Researcher: The target is the serine-protein kinase RsbW from Stappiaceae: MVDLETVTVRNDLEDLPAVYTVLERFCTGAGLSDAVRRTLCLVVEELFANTVAYGYPDGGKDQIAVTAALGPTHVKLVLSDRARPFDNSGMPSGPPEADTVEDMGIGGLGLYLVHQLADDVATQRIGNVNHTTVLVPRAKD

The starting minibinder is: PEEEVRRYARRVLKKEIEKEGLEGEREELLRYFDESWGMMAKVPVKIYESYSDEEAREEMLGIVLLRILRH

This is the structural model for those sequences.
């Protein structure tokens, strides 16, 4: 059975609880473990917070969509937004230096955790929309 | 070995729970640790391997464990 949920909220951290509620419903409907649910919520929190903090430097109001799709080995999370082009030249999707906690600066802990807990992280811009895709394993082994 | 790191990380989590006043969540957080170990293990392993100073190691690991487990 394939399951898919999308929630669209404001670019505002106060809306994160609504995103968590949808992710919790998705995980319950898909029979996913609490460990998987916690990982999905952490990943979304870190990516969402990054987009809110850095994606709208002029303070614009907009919407962010979070999609969760069930795959056979992974859950696919997609964060979609119309923030400025995602500048990851100094913060790449899979930084080698961020493989250790010692290599992180204070502001890098969240993205470090996303990269350690996920099997893939990638951002693609199509038109005016940034799509950040994260593949979270459904189980370890 | 990973099992040594698991035992160490679990002790650090217990200390962090007490330090942060989370005794009401203690059993739940320890259960989450046990359930999540398979998905999160490389994070504590890297911290364990990367820090020589025990106080710094425990501090960073405690922070990371609570961030992962309190969702």
């Amino acid at each position: 059975m394939v399951d898919l949920e999308t929630v669209t909220v404001r670019n505002d951290l106060e809306d994160l609880p609504a995103v968590y509620t949808v992710l919790e419903r998705f995980c319950t409907g898909a029979g996913l473990s609490d460990a998987v649910r916690r990982t999905l919520c952490l990943v979304v929190e870190e990516l969402f917070a990054n987009t809110v903090a850095y994606g709208y430097p002029d303070g614009g109001k907009d919407q962010i969509a979070v999609t969760a799709a069930l795959g056979p080995t992974h859950v696919k999370l997609v964060l979609s937004d119309r923030a400025r082009p995602f500048d990851n030249s100094g913060m790449p999707s899979g930084p080698p230096e961020a493989d250790t906690v010692e290599d992180m600066g204070i502001g890098g802990l969240g993205l470090y955790l996303v990269h350690q807990l996920a099997d893939d992280v990638a951002t693609q811009r199509i038109g005016n929309v940034n799509h950040t895709t994260v593949l979270v394993p459904r189980a370890k082994d | 070995p990973e099992e040594e790191v698991r035992r160490y990380a679990r002790r650090v989590l217990k200390k962090e729970i007490e330090k942060e006043g989370l005794e009401g969540e203690r059993e739940e957080l320890l259960r989450y640790f046990d359930e999540s170990w398979g998905m999160m293990a490389k994070v504590p392993v890297k911290i364990y391997e990367s820090y020589s100073d025990e106080e710094a190691r425990e501090e960073m690991l405690g922070i990371v464990l609570l961030r992962i487990l309190r969702h």

Modeller: All structures and binding effects here are computed estimates that experiments would have to confirm.

Researcher: What affinity change is expected with phenylalanine in place of the binder's Met60?

Modeller: None to speak of, so methionine stays. The ring keeps the contact with target Val101 and adds Pro95, Pro96, Ala98 and Leu109, but touching more surface brings no predicted benefit.

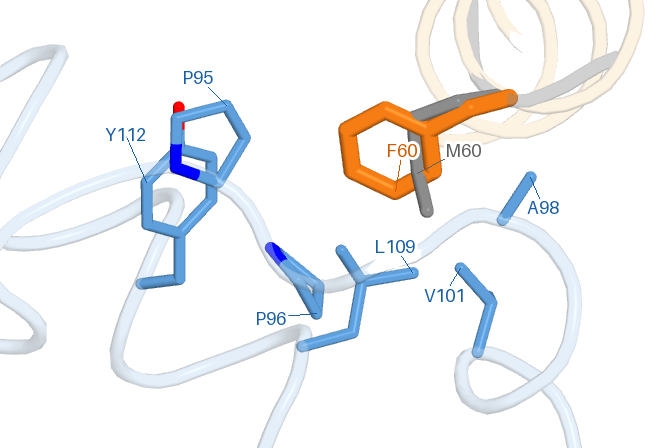
Phenylalanine (orange) in place of Met60 (gray, overlaid), with target residues including Pro95, Val101 and Leu109 in blue. Dashes in these pictures mark polar contacts in a single prediction; some don't hold up in repeat predictions, and the text doesn't count them.

Researcher: Does the target get a stronger partner with glutamine in place of Met39, tyrosine in place of Lys46 and lysine in place of His71?

Modeller: No, a far weaker one is predicted. Met39 lay against target Ala35, Val36 and Thr39, and His71 hydrogen-bonded to target Arg37 and Glu45. The variant cannot be placed reliably, and no single mutation can be blamed.

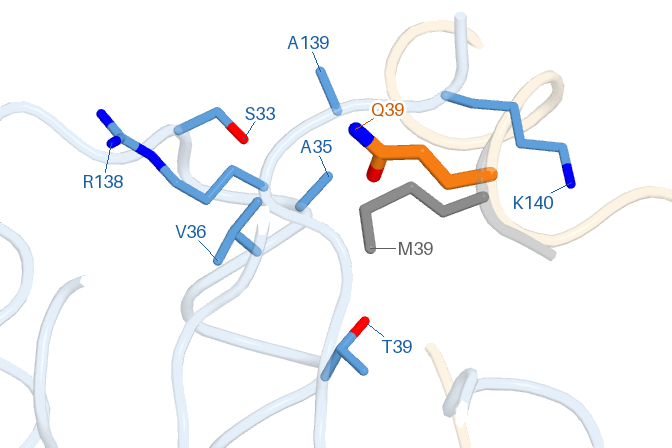
Glutamine in place of Met39, overlaid on the earlier pose near target Ala35, Val36 and Thr39.

Researcher: What happens to binding with aspartate in place of Ser36?

Modeller: It is predicted to improve greatly, making this the best design so far. Serine's hydrogen bond to target Arg38 becomes a salt bridge, and aspartate also rests against target Ala35. Pairing opposite charges probably explains the gain.

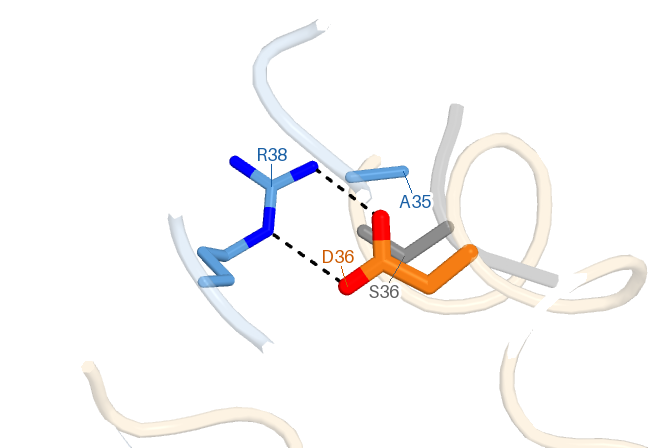
Aspartate in place of Ser36, beside target Ala35 and Arg38.

Researcher: Does serine in place of Met39 make this a better binder?

Modeller: No, a much worse one in the predictions. Methionine covered target Ala35, Val36, Thr39 and Pro137, whereas serine only grazes the surface and seems too short for this site.

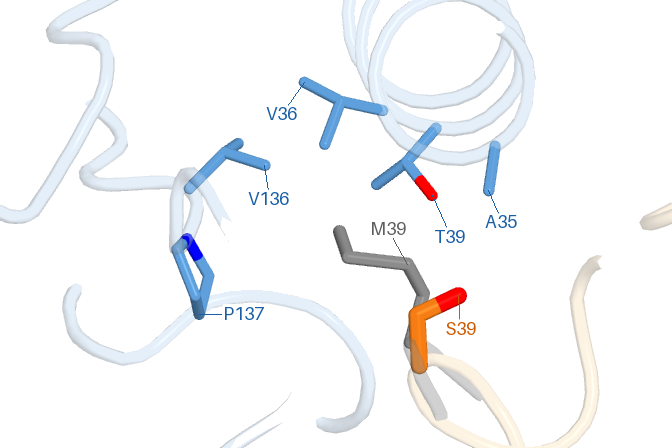
Serine in place of Met39, near target Ala35, Val36 and Pro137.

Researcher: What is the expected affinity change with arginine in place of Met39?

Modeller: An increase, and arginine is carried forward. It keeps contact with target Ala35 and Val36, reaches Lys140 and hydrogen-bonds to the backbone of Pro137. Its long stem plausibly stands in for methionine while its tip adds a polar anchor.

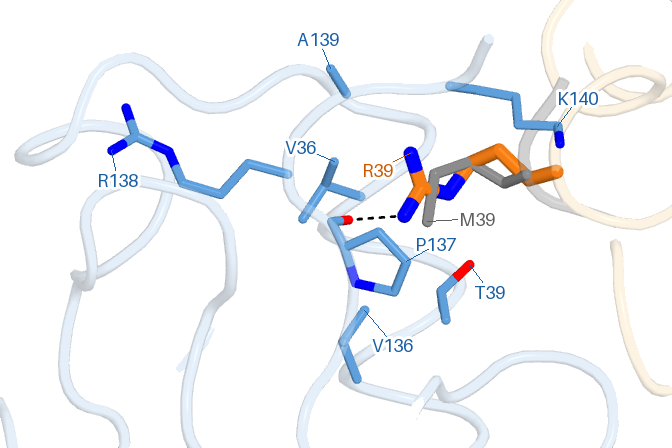
Arginine in place of Met39, near target Val36, Pro137 and Lys140.

Researcher: Would tryptophan in place of Arg39 give the target a stronger partner?

Modeller: No, a far weaker one, as modelled. The ring touches target Val36 and Pro137 through Ala139 and hydrogen-bonds to Thr39, but the bond to the target's backbone disappears. Bulk apparently cannot replace arginine's flexible, hydrogen-donating reach.

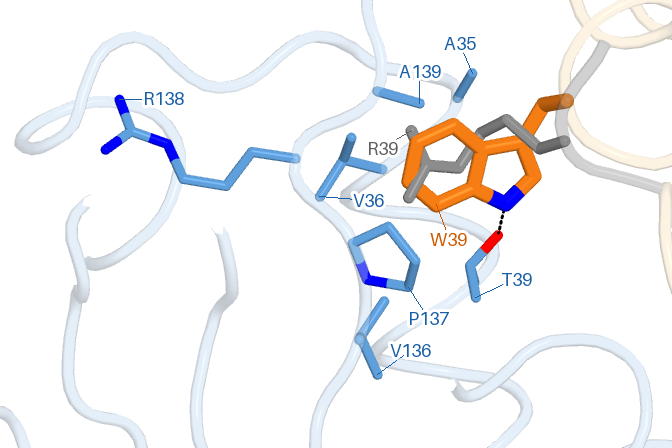
Tryptophan in place of Arg39, near target Val36, Thr39 and Pro137.

Researcher: How does binding respond to asparagine in place of Tyr32, aspartate in place of Lys46 and tryptophan in place of His71?

Modeller: Predicted binding improves, and all three join the best design so far. Asn32 keeps tyrosine's contact with target Arg38 and adds a hydrogen bond. Asp46 still touches target Pro95 and gains a hydrogen bond to Tyr112. Trp71 gives up histidine's hydrogen bond to target Glu45 but extends its packing to Tyr20. This trial cannot separate their contributions.

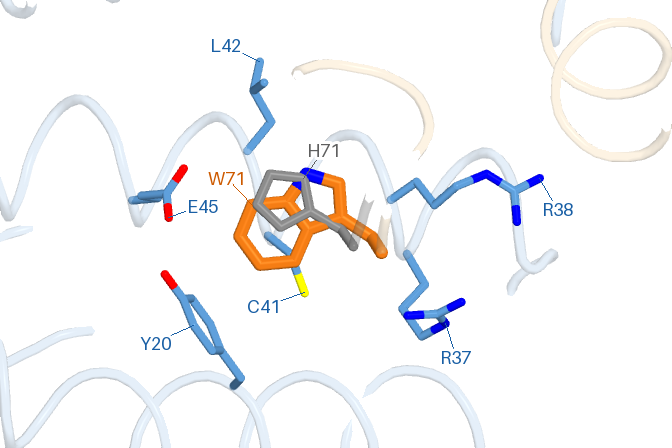
Tryptophan in place of His71, near target Tyr20, Arg38, Cys41, Leu42 and Glu45.

Researcher: Is the binder better with arginine in place of Asp46?

Modeller: No, it is predicted to be no different, so aspartate stays. Arginine keeps the contact with target Pro95 and loses the hydrogen bond to Tyr112, suggesting that neither that bond nor the charge matters much.

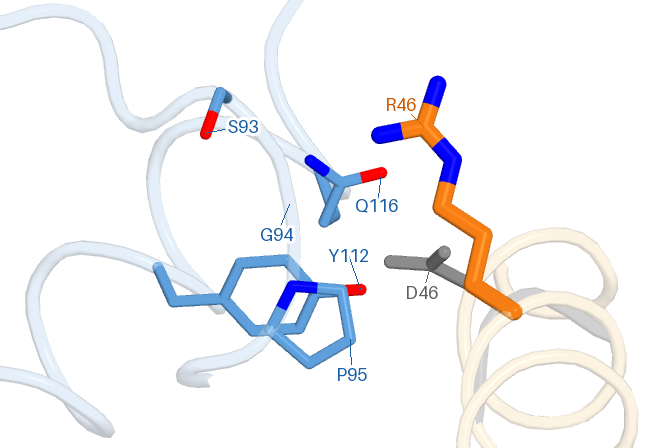
Arginine in place of Asp46, near target Pro95 and Tyr112.

Researcher: And the expected affinity change with glutamate in place of Asp46?

Modeller: Essentially none, and aspartate again stays. Glutamate preserves both interactions and also leans on target Tyr112. The position looks tolerant.

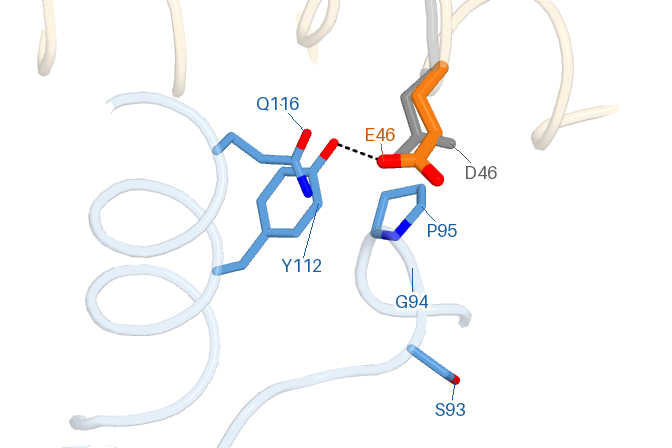
Glutamate in place of Asp46, near target Pro95 and Tyr112.

Researcher: Do glutamine in place of Asp36, glutamine in place of Val43 and isoleucine in place of Val64 make a stronger partner?

Modeller: No, a much weaker one is predicted, with no trustworthy bound arrangement. Asp36 paired with target Arg38, and both valines touched target Leu113. Removing the charge or disturbing that hydrophobic patch could each be responsible.

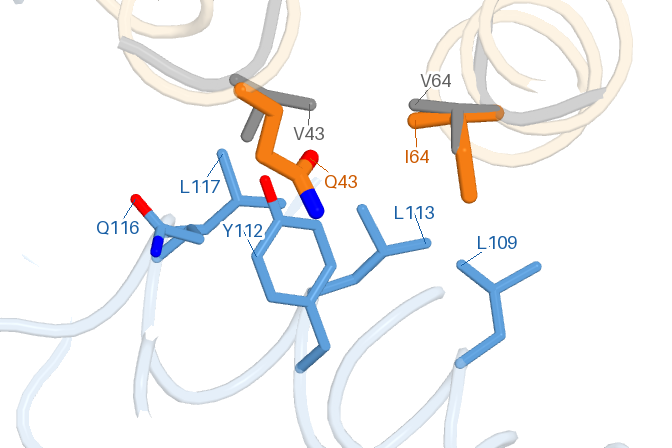
Glutamine in place of Val43 and isoleucine in place of Val64, overlaid on the earlier pose near target Leu109, Leu113 and Gln116.

Researcher: What happens with methionine in place of Val43, valine in place of Ile63 and glutamate in place of Trp71?

Modeller: Computed binding deteriorates sharply. Met43 adds contacts with target Tyr112 and Leu117, and Val63 still touches target Val101. Glu71 forms salt bridges with target Arg37 and Arg38, but tryptophan's broad packing is gone. That loss may outweigh the new charge pairs, though it is not tested alone.

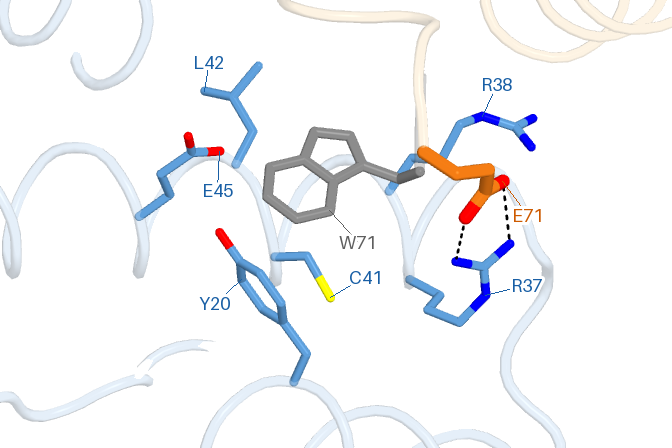
Glutamate in place of Trp71, near target Tyr20, Arg37 and Arg38.

Researcher: Does tryptophan in place of Arg67 improve the binder?

Modeller: No, it is predicted to be worse. Both side chains lie against target Leu42, Leu109 and Leu113, but the salt bridge to target Glu46 becomes a hydrogen bond. The positive charge probably matters.

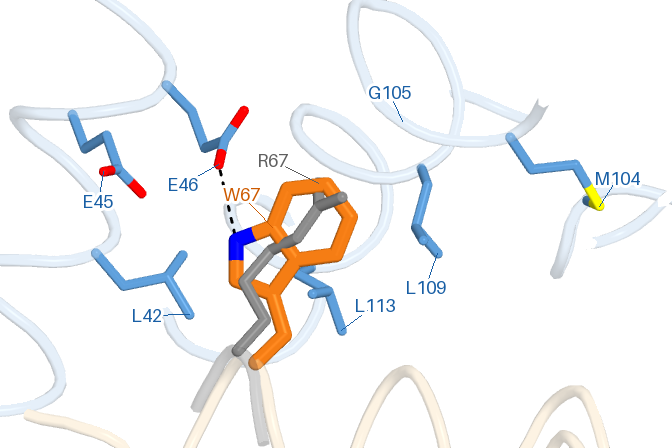
Tryptophan in place of Arg67, near target Leu42, Glu46 and Leu109.

Researcher: What affinity change is expected from glutamate in place of Asp36, phenylalanine in place of Glu59 and isoleucine in place of Arg67?

Modeller: A large decrease. Glu36 retains the salt bridge to target Arg38, and Phe59 touches target Met104 as well as Val101. Ile67 loses target Glu46 and Leu109, making it the likeliest cause, although the mutations come together.

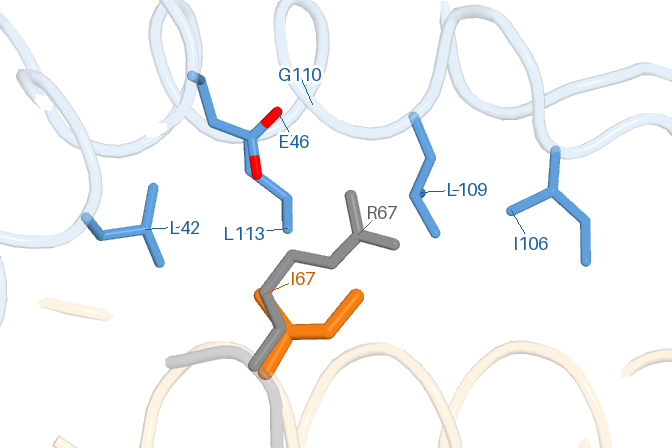
Isoleucine in place of Arg67, near target Leu42, Glu46 and Leu113.

Researcher: Does alanine in place of Asp36 offer the target a stronger partner?

Modeller: No, a far weaker one by prediction. Alanine hardly reaches target Ala35 or Arg38, and the salt bridge vanishes, which supports the value of an acid here.

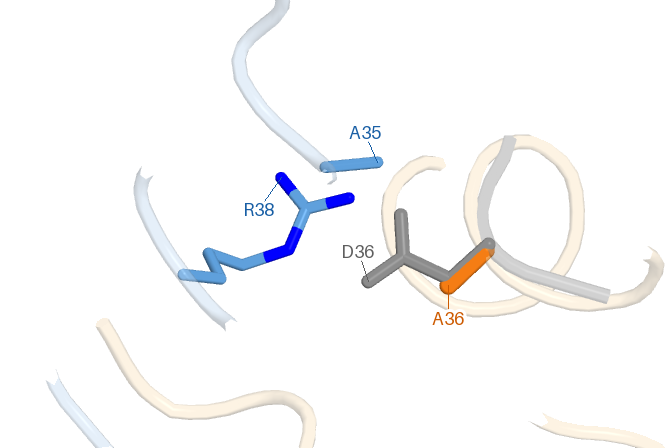
Alanine in place of Asp36, beside target Ala35 and Arg38.

Researcher: What happens to binding with serine in place of Asp36, methionine in place of Arg39 and histidine in place of Trp71?

Modeller: It is expected to deteriorate. Ser36 offers target Arg38 only a hydrogen bond, and Met39 loses arginine's bonds to the target backbone from Pro137 to Ala139. His71 packs much as tryptophan does, so the first two are the more plausible causes.

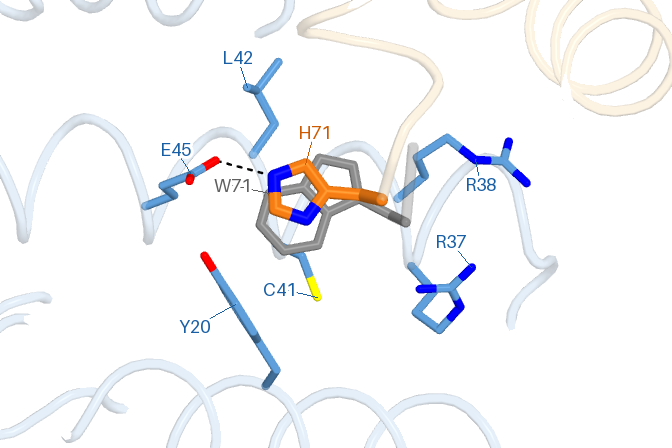
Histidine in place of Trp71, near target Tyr20, Arg38 and Glu45.

Researcher: Is it a better binder with methionine in place of Glu35, tryptophan in place of Arg67 and arginine in place of Trp71?

Modeller: No, a worse one, as computed. Met35 and Trp67 forfeit salt bridges to target Arg38 and Glu46, respectively. Arg71 gains one with target Glu45 but loses Tyr20 and Cys41. Trp67 is unfavorable alone, so the other two effects remain uncertain.

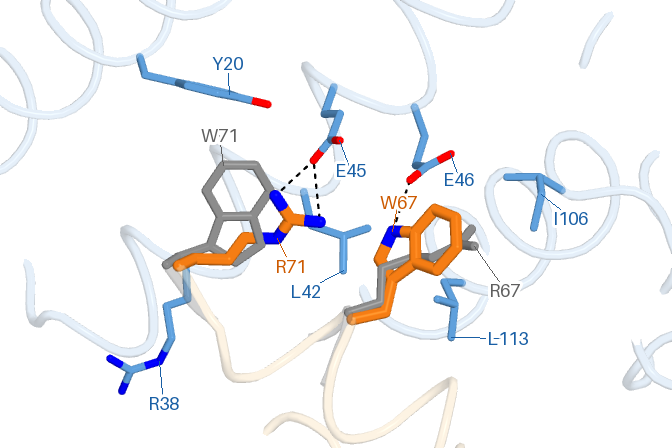
Arginine in place of Trp71 and tryptophan in place of Arg67, near target Leu42, Glu45 and Glu46.

Researcher: What is the expected affinity change with arginine in place of Glu59?

Modeller: Nothing appreciable, so glutamate stays. Arginine keeps the contact with target Val101 and adds Met104. Neither residue forms a salt bridge with the target, which may explain why reversing the charge is tolerated.

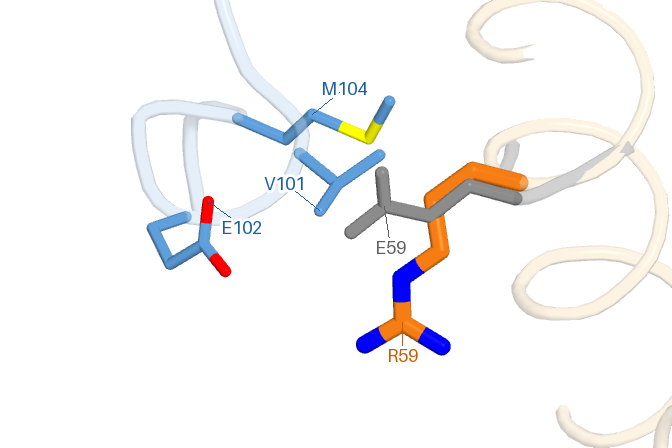
Arginine in place of Glu59, near target Val101, Glu102 and Met104.

Researcher: Which design is best overall?

Modeller: The one carrying Asn32, Asp36, Arg39, Asp46 and Trp71. It has a confidently modelled interface and is predicted to bind far better than the start: PEEEVRRYARRVLKKEIEKEGLEGEREELLRNFDEDWGRMAKVPVDIYESYSDEEAREEMLGIVLLRILRW

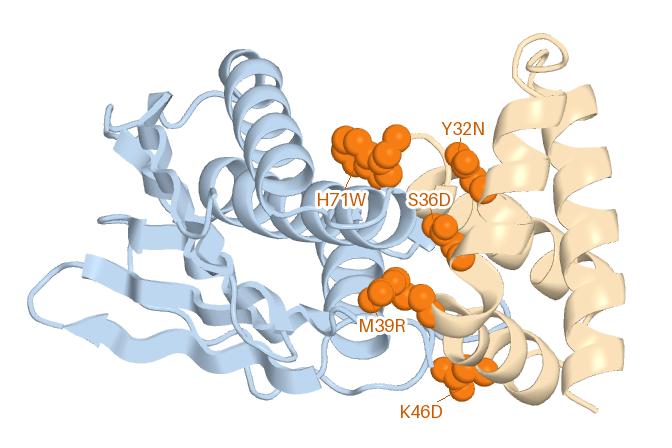
The final complex, with the target pale blue, the binder pale orange and side chains differing from the start as orange spheres.

Researcher: What does this target want from a binder?

Modeller: The predictions favor well-placed polar anchors around hydrophobic packing. On the binder's second helix, that means aspartate at 36, joining Asn32 and Glu35 around target Arg38, and arginine at 39, reaching the target's backbone near Pro137. On the third helix, arginine at 67 pairs with target Glu46 while lying across the target's leucines, one of which, Leu113, also meets binder Val43, Val64 and Ile68. An aromatic ring seems to suit the binder's terminal position 71, though that evidence comes only from combined mutations.

The predictions argue against removing the charge at binder positions 36 or 67, or putting a tiny side chain or bulky ring at 39. Binder positions 46, 59 and 60 tolerate the single mutations tried, and extra contacts there bring no predicted gain.